Minibinder variants against a bacterial ABC-type ATPase

A tryptophan sits among the leucines, isoleucines and phenylalanines of a helical surface on the target, a bacterial ABC-type ATPase with a predicted acetyltransferase domain. The sequence used may be just one domain of that protein, and the binder was a helical design of 91 residues. All structures and binding outcomes here came from a prediction model, and none was measured in an assay.

Target: MGKRLSKKVKFLLQKSRESALLAVEIYNKPNMTFRSGGYIVLMIIAWTSLFHAIFERQKVKYFYKNKGGRYIRVDSEKKAWELKKCLNKYFKNNNPPERKNL

Starting binder: MSKQKKILKKFLKAAVALMKDPKSKKNAKKFDKALEKVVINSDPELVNNAFILGAQIMISGPGKKSEKKYLKLIDKLPKMDIFDLFEELQQ

In silico complex, binder last:
């Protein structure tokens, strides 16, 4: 596997950065009553985009399929895995680090 | 370990710099290149540690912990994993 990253991988990493920066802006706002809610949503998007970049580089198809083996689509775009699915797929196949008595 | 430490240190430094000046295109480019190294070397331990440290930096804010303190965390990498962090943040 070469060290060159595709434009799609780089785009996914930019999306991750932009979501994380917005999360930081929300977290640092004064008088924010529920900053954790907005922060968490944007951090989830940022983490999800990072895993999509990893999967894209590894050529893992990170999209849902129906029973017929066709990709499920929302507004003409494939429905991508959300963060929880990404974590399960990535760490189930690669063993999670440092878990006590599991 | 030294390769993973180098990648984590670059990621950490780039994250801190970007948080101090979020509008800097130079810092954004450095942060993106640091993330590219995480993707290229996407070992589960590296990925877990990068996100745990990144989340800790974001929660603490740019002015609360020095880069030096974050670098020390690399040596004692947290016992928490990304699943535990995800659950904690949703409280």
């Amino acid at each position: 596997m070469g060290k060159r990253l595709s434009k799609k991988v780089k785009f996914l990493l930019q999306k991750s950065r932009e979501s994380a920066l917005l999360a930081v802006e929300i977290y640092n706002k004064p008088n924010m009553t529920f900053r954790s809610g907005g922060y968490i949503v944007l951090m989830i998007i940022a983490w999800t985009s990072l895993f999509h970049a990893i999967f894209e580089r590894q050529k893992v198809k990170y999209f849902y399929k129906n029973k017929g083996g066709r990709y499920i689509r929302v507004d003409s775009e494939k429905k991508a895995w959300e963060l929880k699915k990404c974590l399960n797929k990535y760490f189930k196949n690669n063993n999670p680090p440092e878990r006590k008595n599991l | 370990m030294s390769k993973q430490k180098k990648i984590l240190k670059k990621f950490l430094k780039a994250a801190v710099a970007l948080m101090k000046d979020p509008k800097s295109k130079k810092n954004a480019k450095k942060f993106d290149k640091a993330l590219e190294k995480v993707v290229i070397n996407s070992d589960p331990e590296l990925v877990n540690n990068a996100f745990i440290l990144g989340a800790q930096i974001m929660i603490s804010g740019p002015g609360k912990k020095s880069e030096k303190k974050y670098l020390k965390l690399i040596d004692k990498l947290p016992k928490m994993d990304i699943f535990d962090l995800f659950e904690e943040l949703q409280q």

In the starting model, binder helices 1 and 2 lay against target R17 and its hydrophobic neighbors, helix 3 crossed that tryptophan, W47, and helix 5 reached target L87 and F91. Every mutation was made in the binder, and each variant was compared with its parent, the best design up to that point.

With F83Y, in helix 5, predicted affinity decreased relative to the parent. F83 had packed against target L87 and F91, and the tyrosine variant could not be placed with confidence. A hydroxyl is costly to bury without a partner, which may be why it suited this greasy patch poorly.

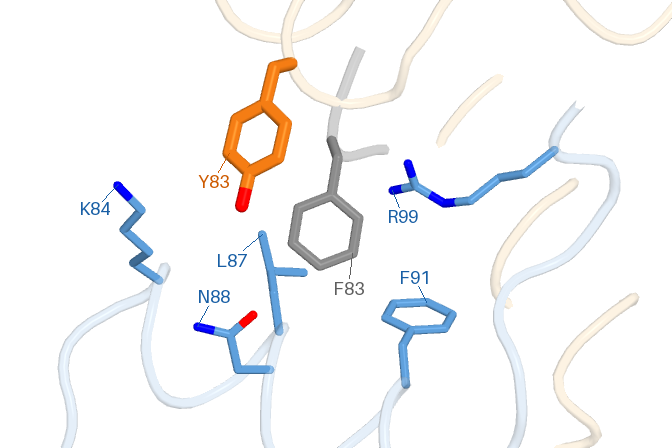
F83Y laid onto the parent's pose near target L87 and F91, with the old side chain gray, the new one orange and target residues blue. These views use one predicted model apiece and draw its polar contacts as dashes; some don't hold up in repeat predictions, and the text doesn't count them.

The predicted effect of Q91N on binding was neutral. Neither amide made lasting contact with the target from this last position in the chain, so shortening it probably changed little. The parent was retained.

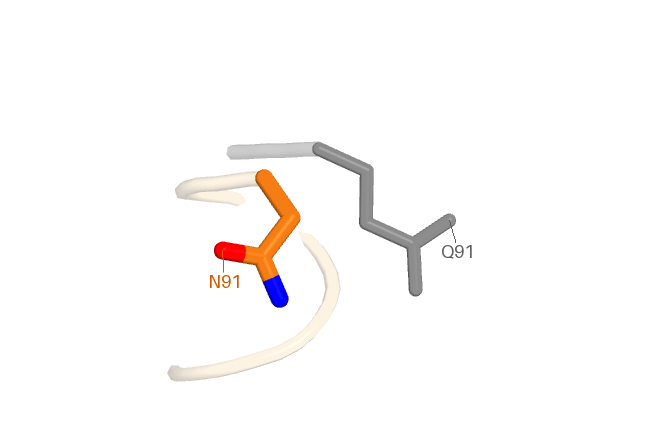
Q91N, with no target residue near enough to draw.

Swapping in F31Y, in helix 2, gave a stronger predicted binder. Both rings packed against target R17, so the contacts alone did not explain the gain. Tyrosine keeps a flat face for the arginine to lie on, and its hydroxyl may suit the polar surroundings. This variant became the parent.

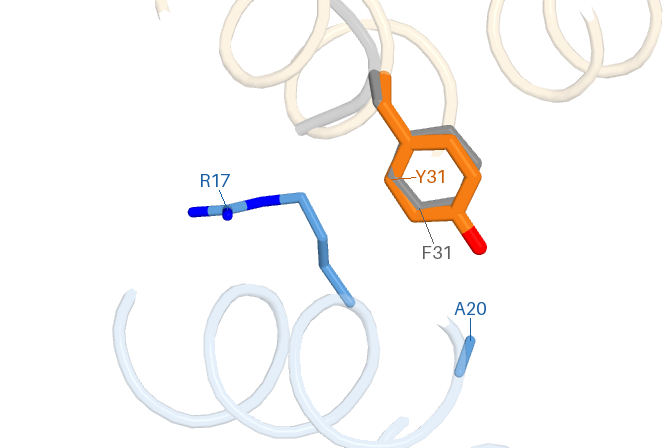
F31Y beside target R17 and A20.

For M58L, in helix 3, the model expected binding to fall. M58 had touched target V24, Y39 and M43, with a backbone hydrogen bond to Y39, whereas leucine kept only M43. Its branched side chain may fit this spot less well than the slender, flexible methionine.

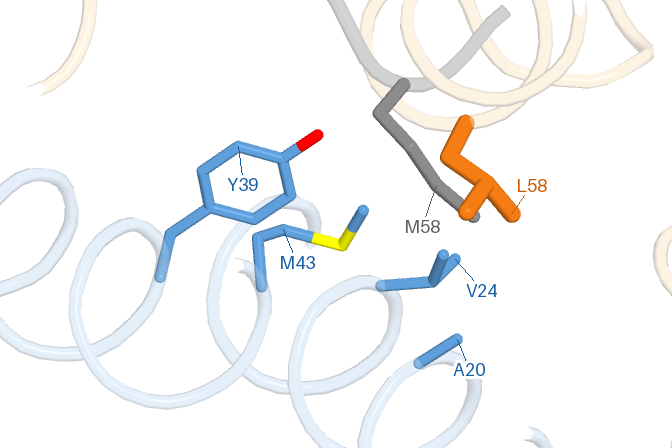
M58L among target V24, Y39 and M43.

E45K, also in helix 3, seemed to hurt predicted binding. E45 had only grazed target P97, and lysine found no stable partner, although binder D81 gained a contact with target R99. That target loop carries both R99 and K100, so an added positive charge may have been unwelcome.

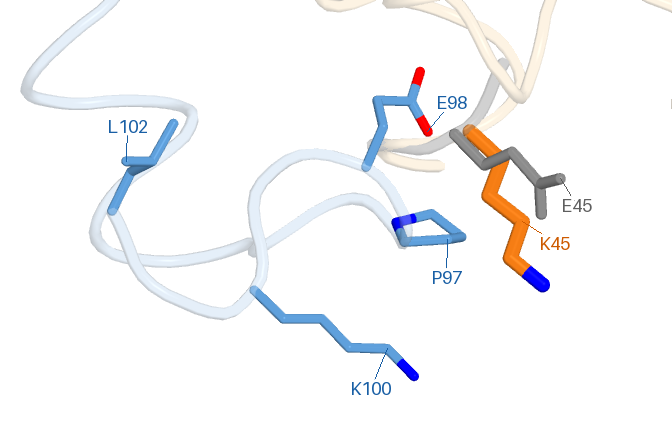
E45K near target P97, E98 and K100.

D32E, in helix 2, strongly disfavored binding in the model. D32 had packed against target R17 and formed a salt bridge with it, and with glutamate no reliable pose emerged. Since the charge was unchanged, the likely problem was an extra methylene displacing the carboxylate.

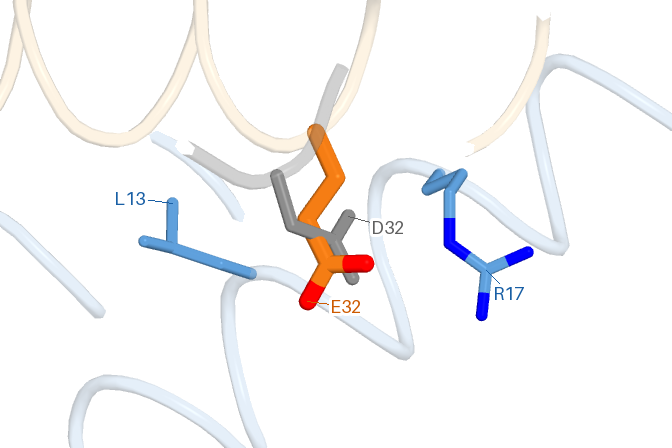
D32E beside target L13 and R17.

Following Y31G, predicted affinity decreased sharply. The tyrosine had rested on target R17, while glycine had no side chain to offer and lost the contact. Glycine also tends to destabilize helices, so weaker packing and a looser helix 2 could both have contributed.

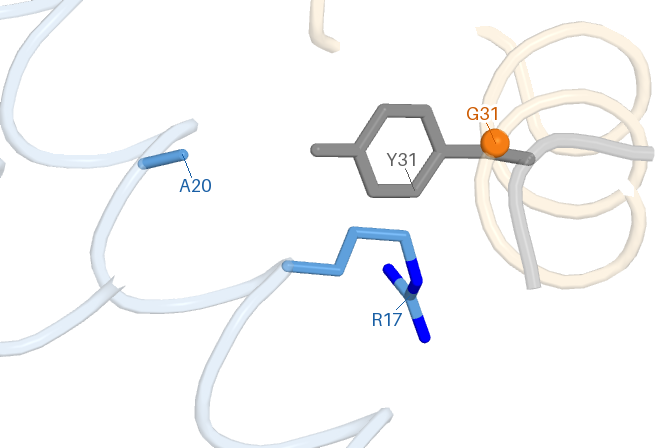
Y31G beside target R17 and A20.

The computed effect of D43T, in the loop before helix 3, was positive. Both side chains only brushed target Y90, and the variant lost the contacts that binder S42 and P44 had made with it, a backbone hydrogen bond and packing respectively. The contacts therefore did not account for the improvement. D43T was carried forward alongside F31Y.

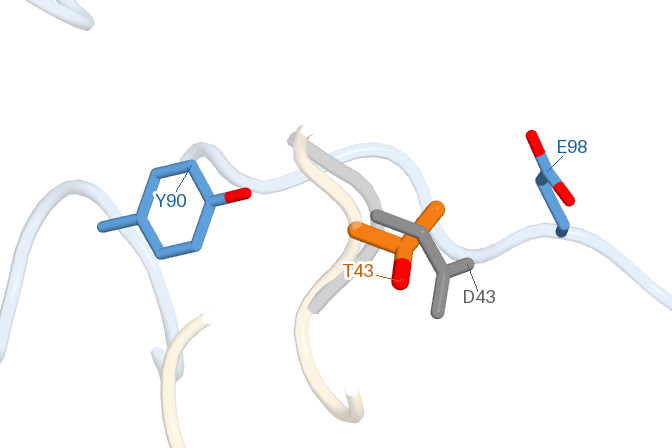
D43T near target Y90 and E98.

Swapping in E36K, in helix 2, left a much weaker predicted binder. E36 had packed against target L5 and L13, and the lysine variant had no dependable pose. Lysine could offer similar packing, so the charge reversal close to target K10 was the more plausible cause.

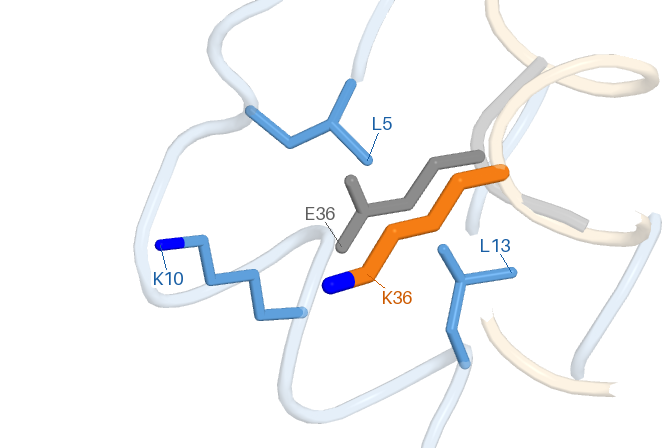
E36K near target L5, K10 and L13.

For E36K combined with E45S, F51L and I59A, the model expected binding to fall steeply. In the parent, E36 lay on target L5 and L13, binder F51 lay on target W47, I59 made a backbone hydrogen bond to target Y27, and E45 had no regular partner. The variant could not be docked convincingly. E36K had done this much alone, so little could be learned about the helix 3 mutations.

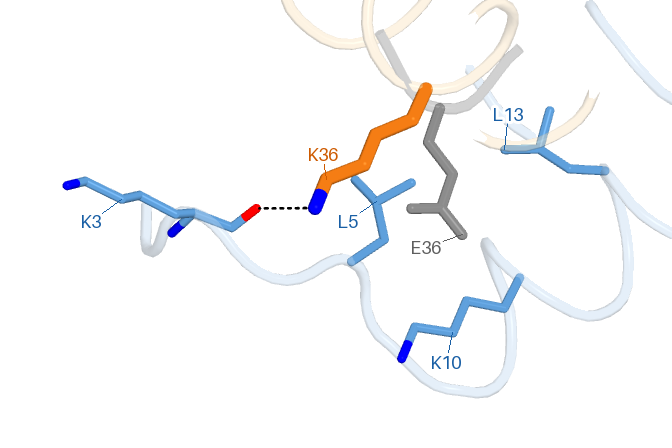
E36K, from the combined variant, near target K3, L5, K10 and L13.

K37D, F51M, S66E and I74V together seemed to help predicted binding greatly. Of these positions only 51 was consistently in touch with the target, where the phenylalanine had packed on W47 and the methionine reached both W47 and target F51. The pose shifted. Binder M19 gained target L21, P44 regained target Y90, and A55 traded packing on W47 for a backbone hydrogen bond to target Y39, while binder P62 and I82 lost target N28 and F91 respectively.

A flexible methionine may settle between aromatic rings more easily than a rigid phenylalanine, and K37D and S66E made the binder more negative against a lysine-rich target. No mutation was isolated, however, so the credit belonged to the set, which passed into the new parent.

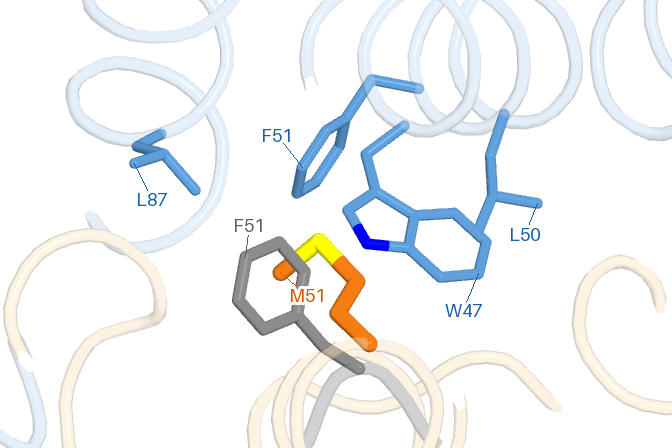
F51M among target W47, L50, F51 and L87.

The combination of A28V, I40V, I59T and F83M strongly disfavored modelled binding. V28 still touched target R17, and V40 kept target L5 and R57 but lost target K3. T59 held on to target Y39 and exchanged packing on Y27 for a backbone hydrogen bond, while M83 kept target L87 but lost L83. The pose moved, bringing some new contacts but undoing those of binder M19 with L21 and A55 with Y39. Thinner hydrophobic packing was a plausible cause, though no single mutation could be blamed.

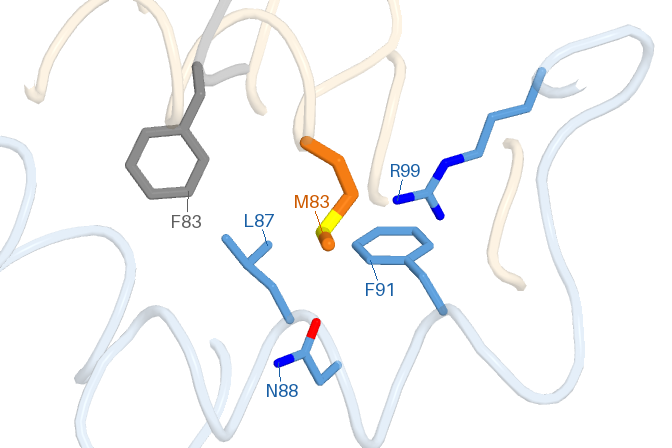
F83M near target L87 and F91, with the old binder laid onto the new pose.

After A28I, D32N, M51A and I82V, predicted affinity decreased markedly. The model gave no trustworthy pose. A28 and D32 had both met target R17, and asparagine removed the charge needed for the salt bridge. M51 and I82 had both packed on target W47, and each was shortened. Either change of chemistry, or the added bulk at 28, could have been responsible.

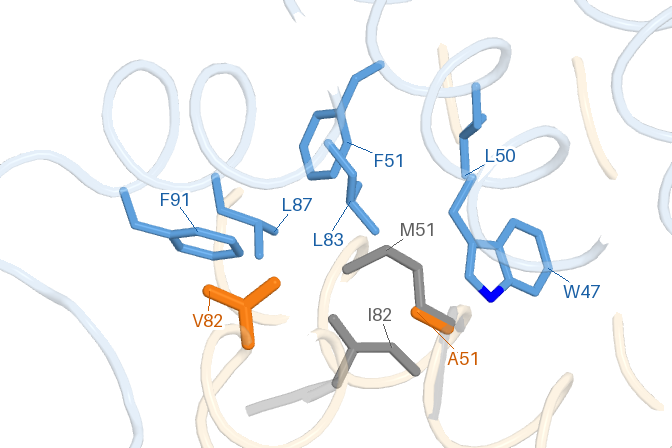
I82V and M51A laid onto the parent's pose near target W47, F51 and L87.

The predicted effect of M58L, tried on the current parent, was strongly negative. Leucine kept the methionine's contacts with target V24 and M43 and added Y39, and binder A55 regained target W47. Elsewhere, binder M19, L35 and I82 lost target L21, L50 and W47 respectively. As leucine fared worse in both backgrounds, whether it lost or gained local contacts, its shape probably mattered more than how many neighbors it touched.

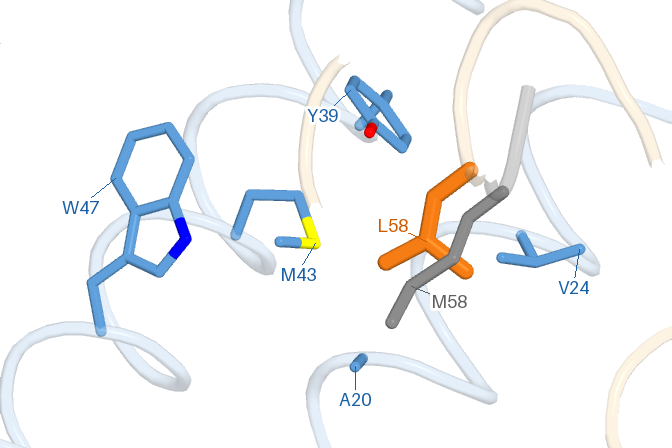
M58L among target V24, Y39, M43 and W47.

Swapping in S42T, M51E, F83L and L89Q produced a far weaker predicted binder. Its placement was too uncertain to read contacts from. In the parent, S42 had packed on target I54, M51 on target W47 and F51, F83 on target L83 and L87, and L89 on target Y39. Burying a glutamate among aromatic rings was a likely penalty, but it could not be separated from the other changes.

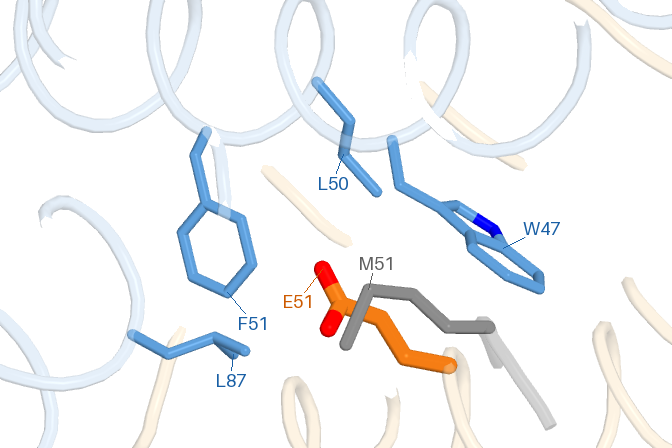
M51E among target W47, L50, F51 and L87.

For A28K, in helix 2, the model expected binding to fall. Like alanine, lysine packed on target R17, and it added a salt bridge to target E18, but it also set its positive charge beside the arginine. The pose shifted, with helix 5 gaining contacts while binder M19, L35 and I59 lost target L21, L50 and Y27. Repulsion or crowding apparently outweighed the new ion pair.

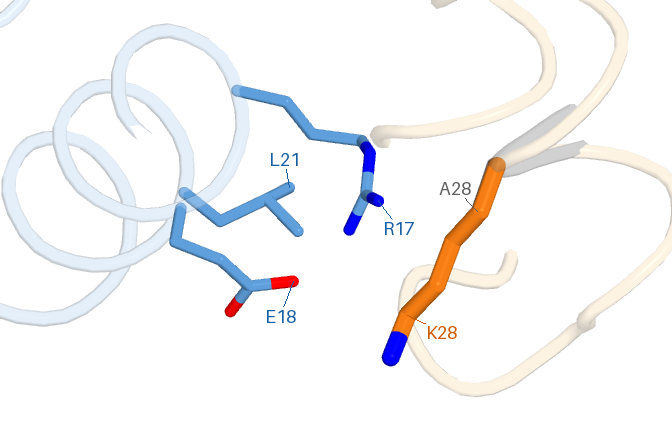
A28K beside target R17, E18 and L21.

The best design overall carried F31Y, K37D, D43T, F51M, S66E and I74V. It had a confidently modelled interface and was predicted to bind far better than the start.

Final binder: MSKQKKILKKFLKAAVALMKDPKSKKNAKKYDKALEDVVINSTPELVNNAMILGAQIMISGPGKKEEKKYLKLVDKLPKMDIFDLFEELQQ

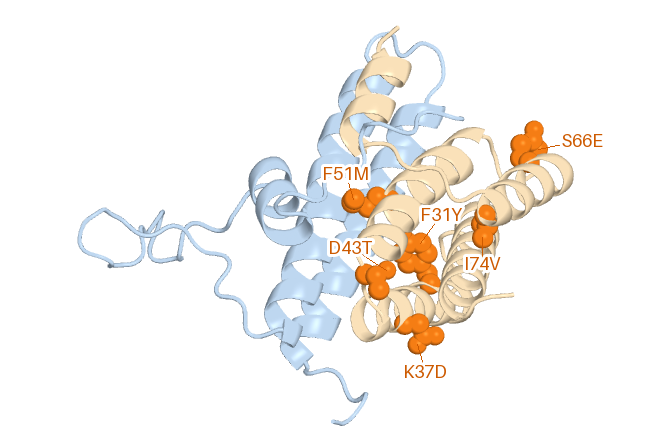
The final complex, with the target pale blue, the binder pale orange and side chains that differ from the start as orange spheres.

Around target R17, the predictions favored an aromatic ring at binder 31, preferably tyrosine, a short acidic aspartate at 32 and alanine over lysine at 28. Along the hydrophobic surface they favored methionine at 58 against target V24 and M43, and phenylalanine over tyrosine at 83 against target L87. Methionine at 51, against target W47 and F51, was supported only as part of a set, while threonine at 43 helped for unclear reasons. Binder L35, V39 and V47 supplied further nonpolar packing but were never varied. The changes to avoid, by these predictions, were lysine at 28, 36 or 45, glycine at 31, glutamate at 32, leucine at 58 and, less certainly, small or charged side chains facing target W47.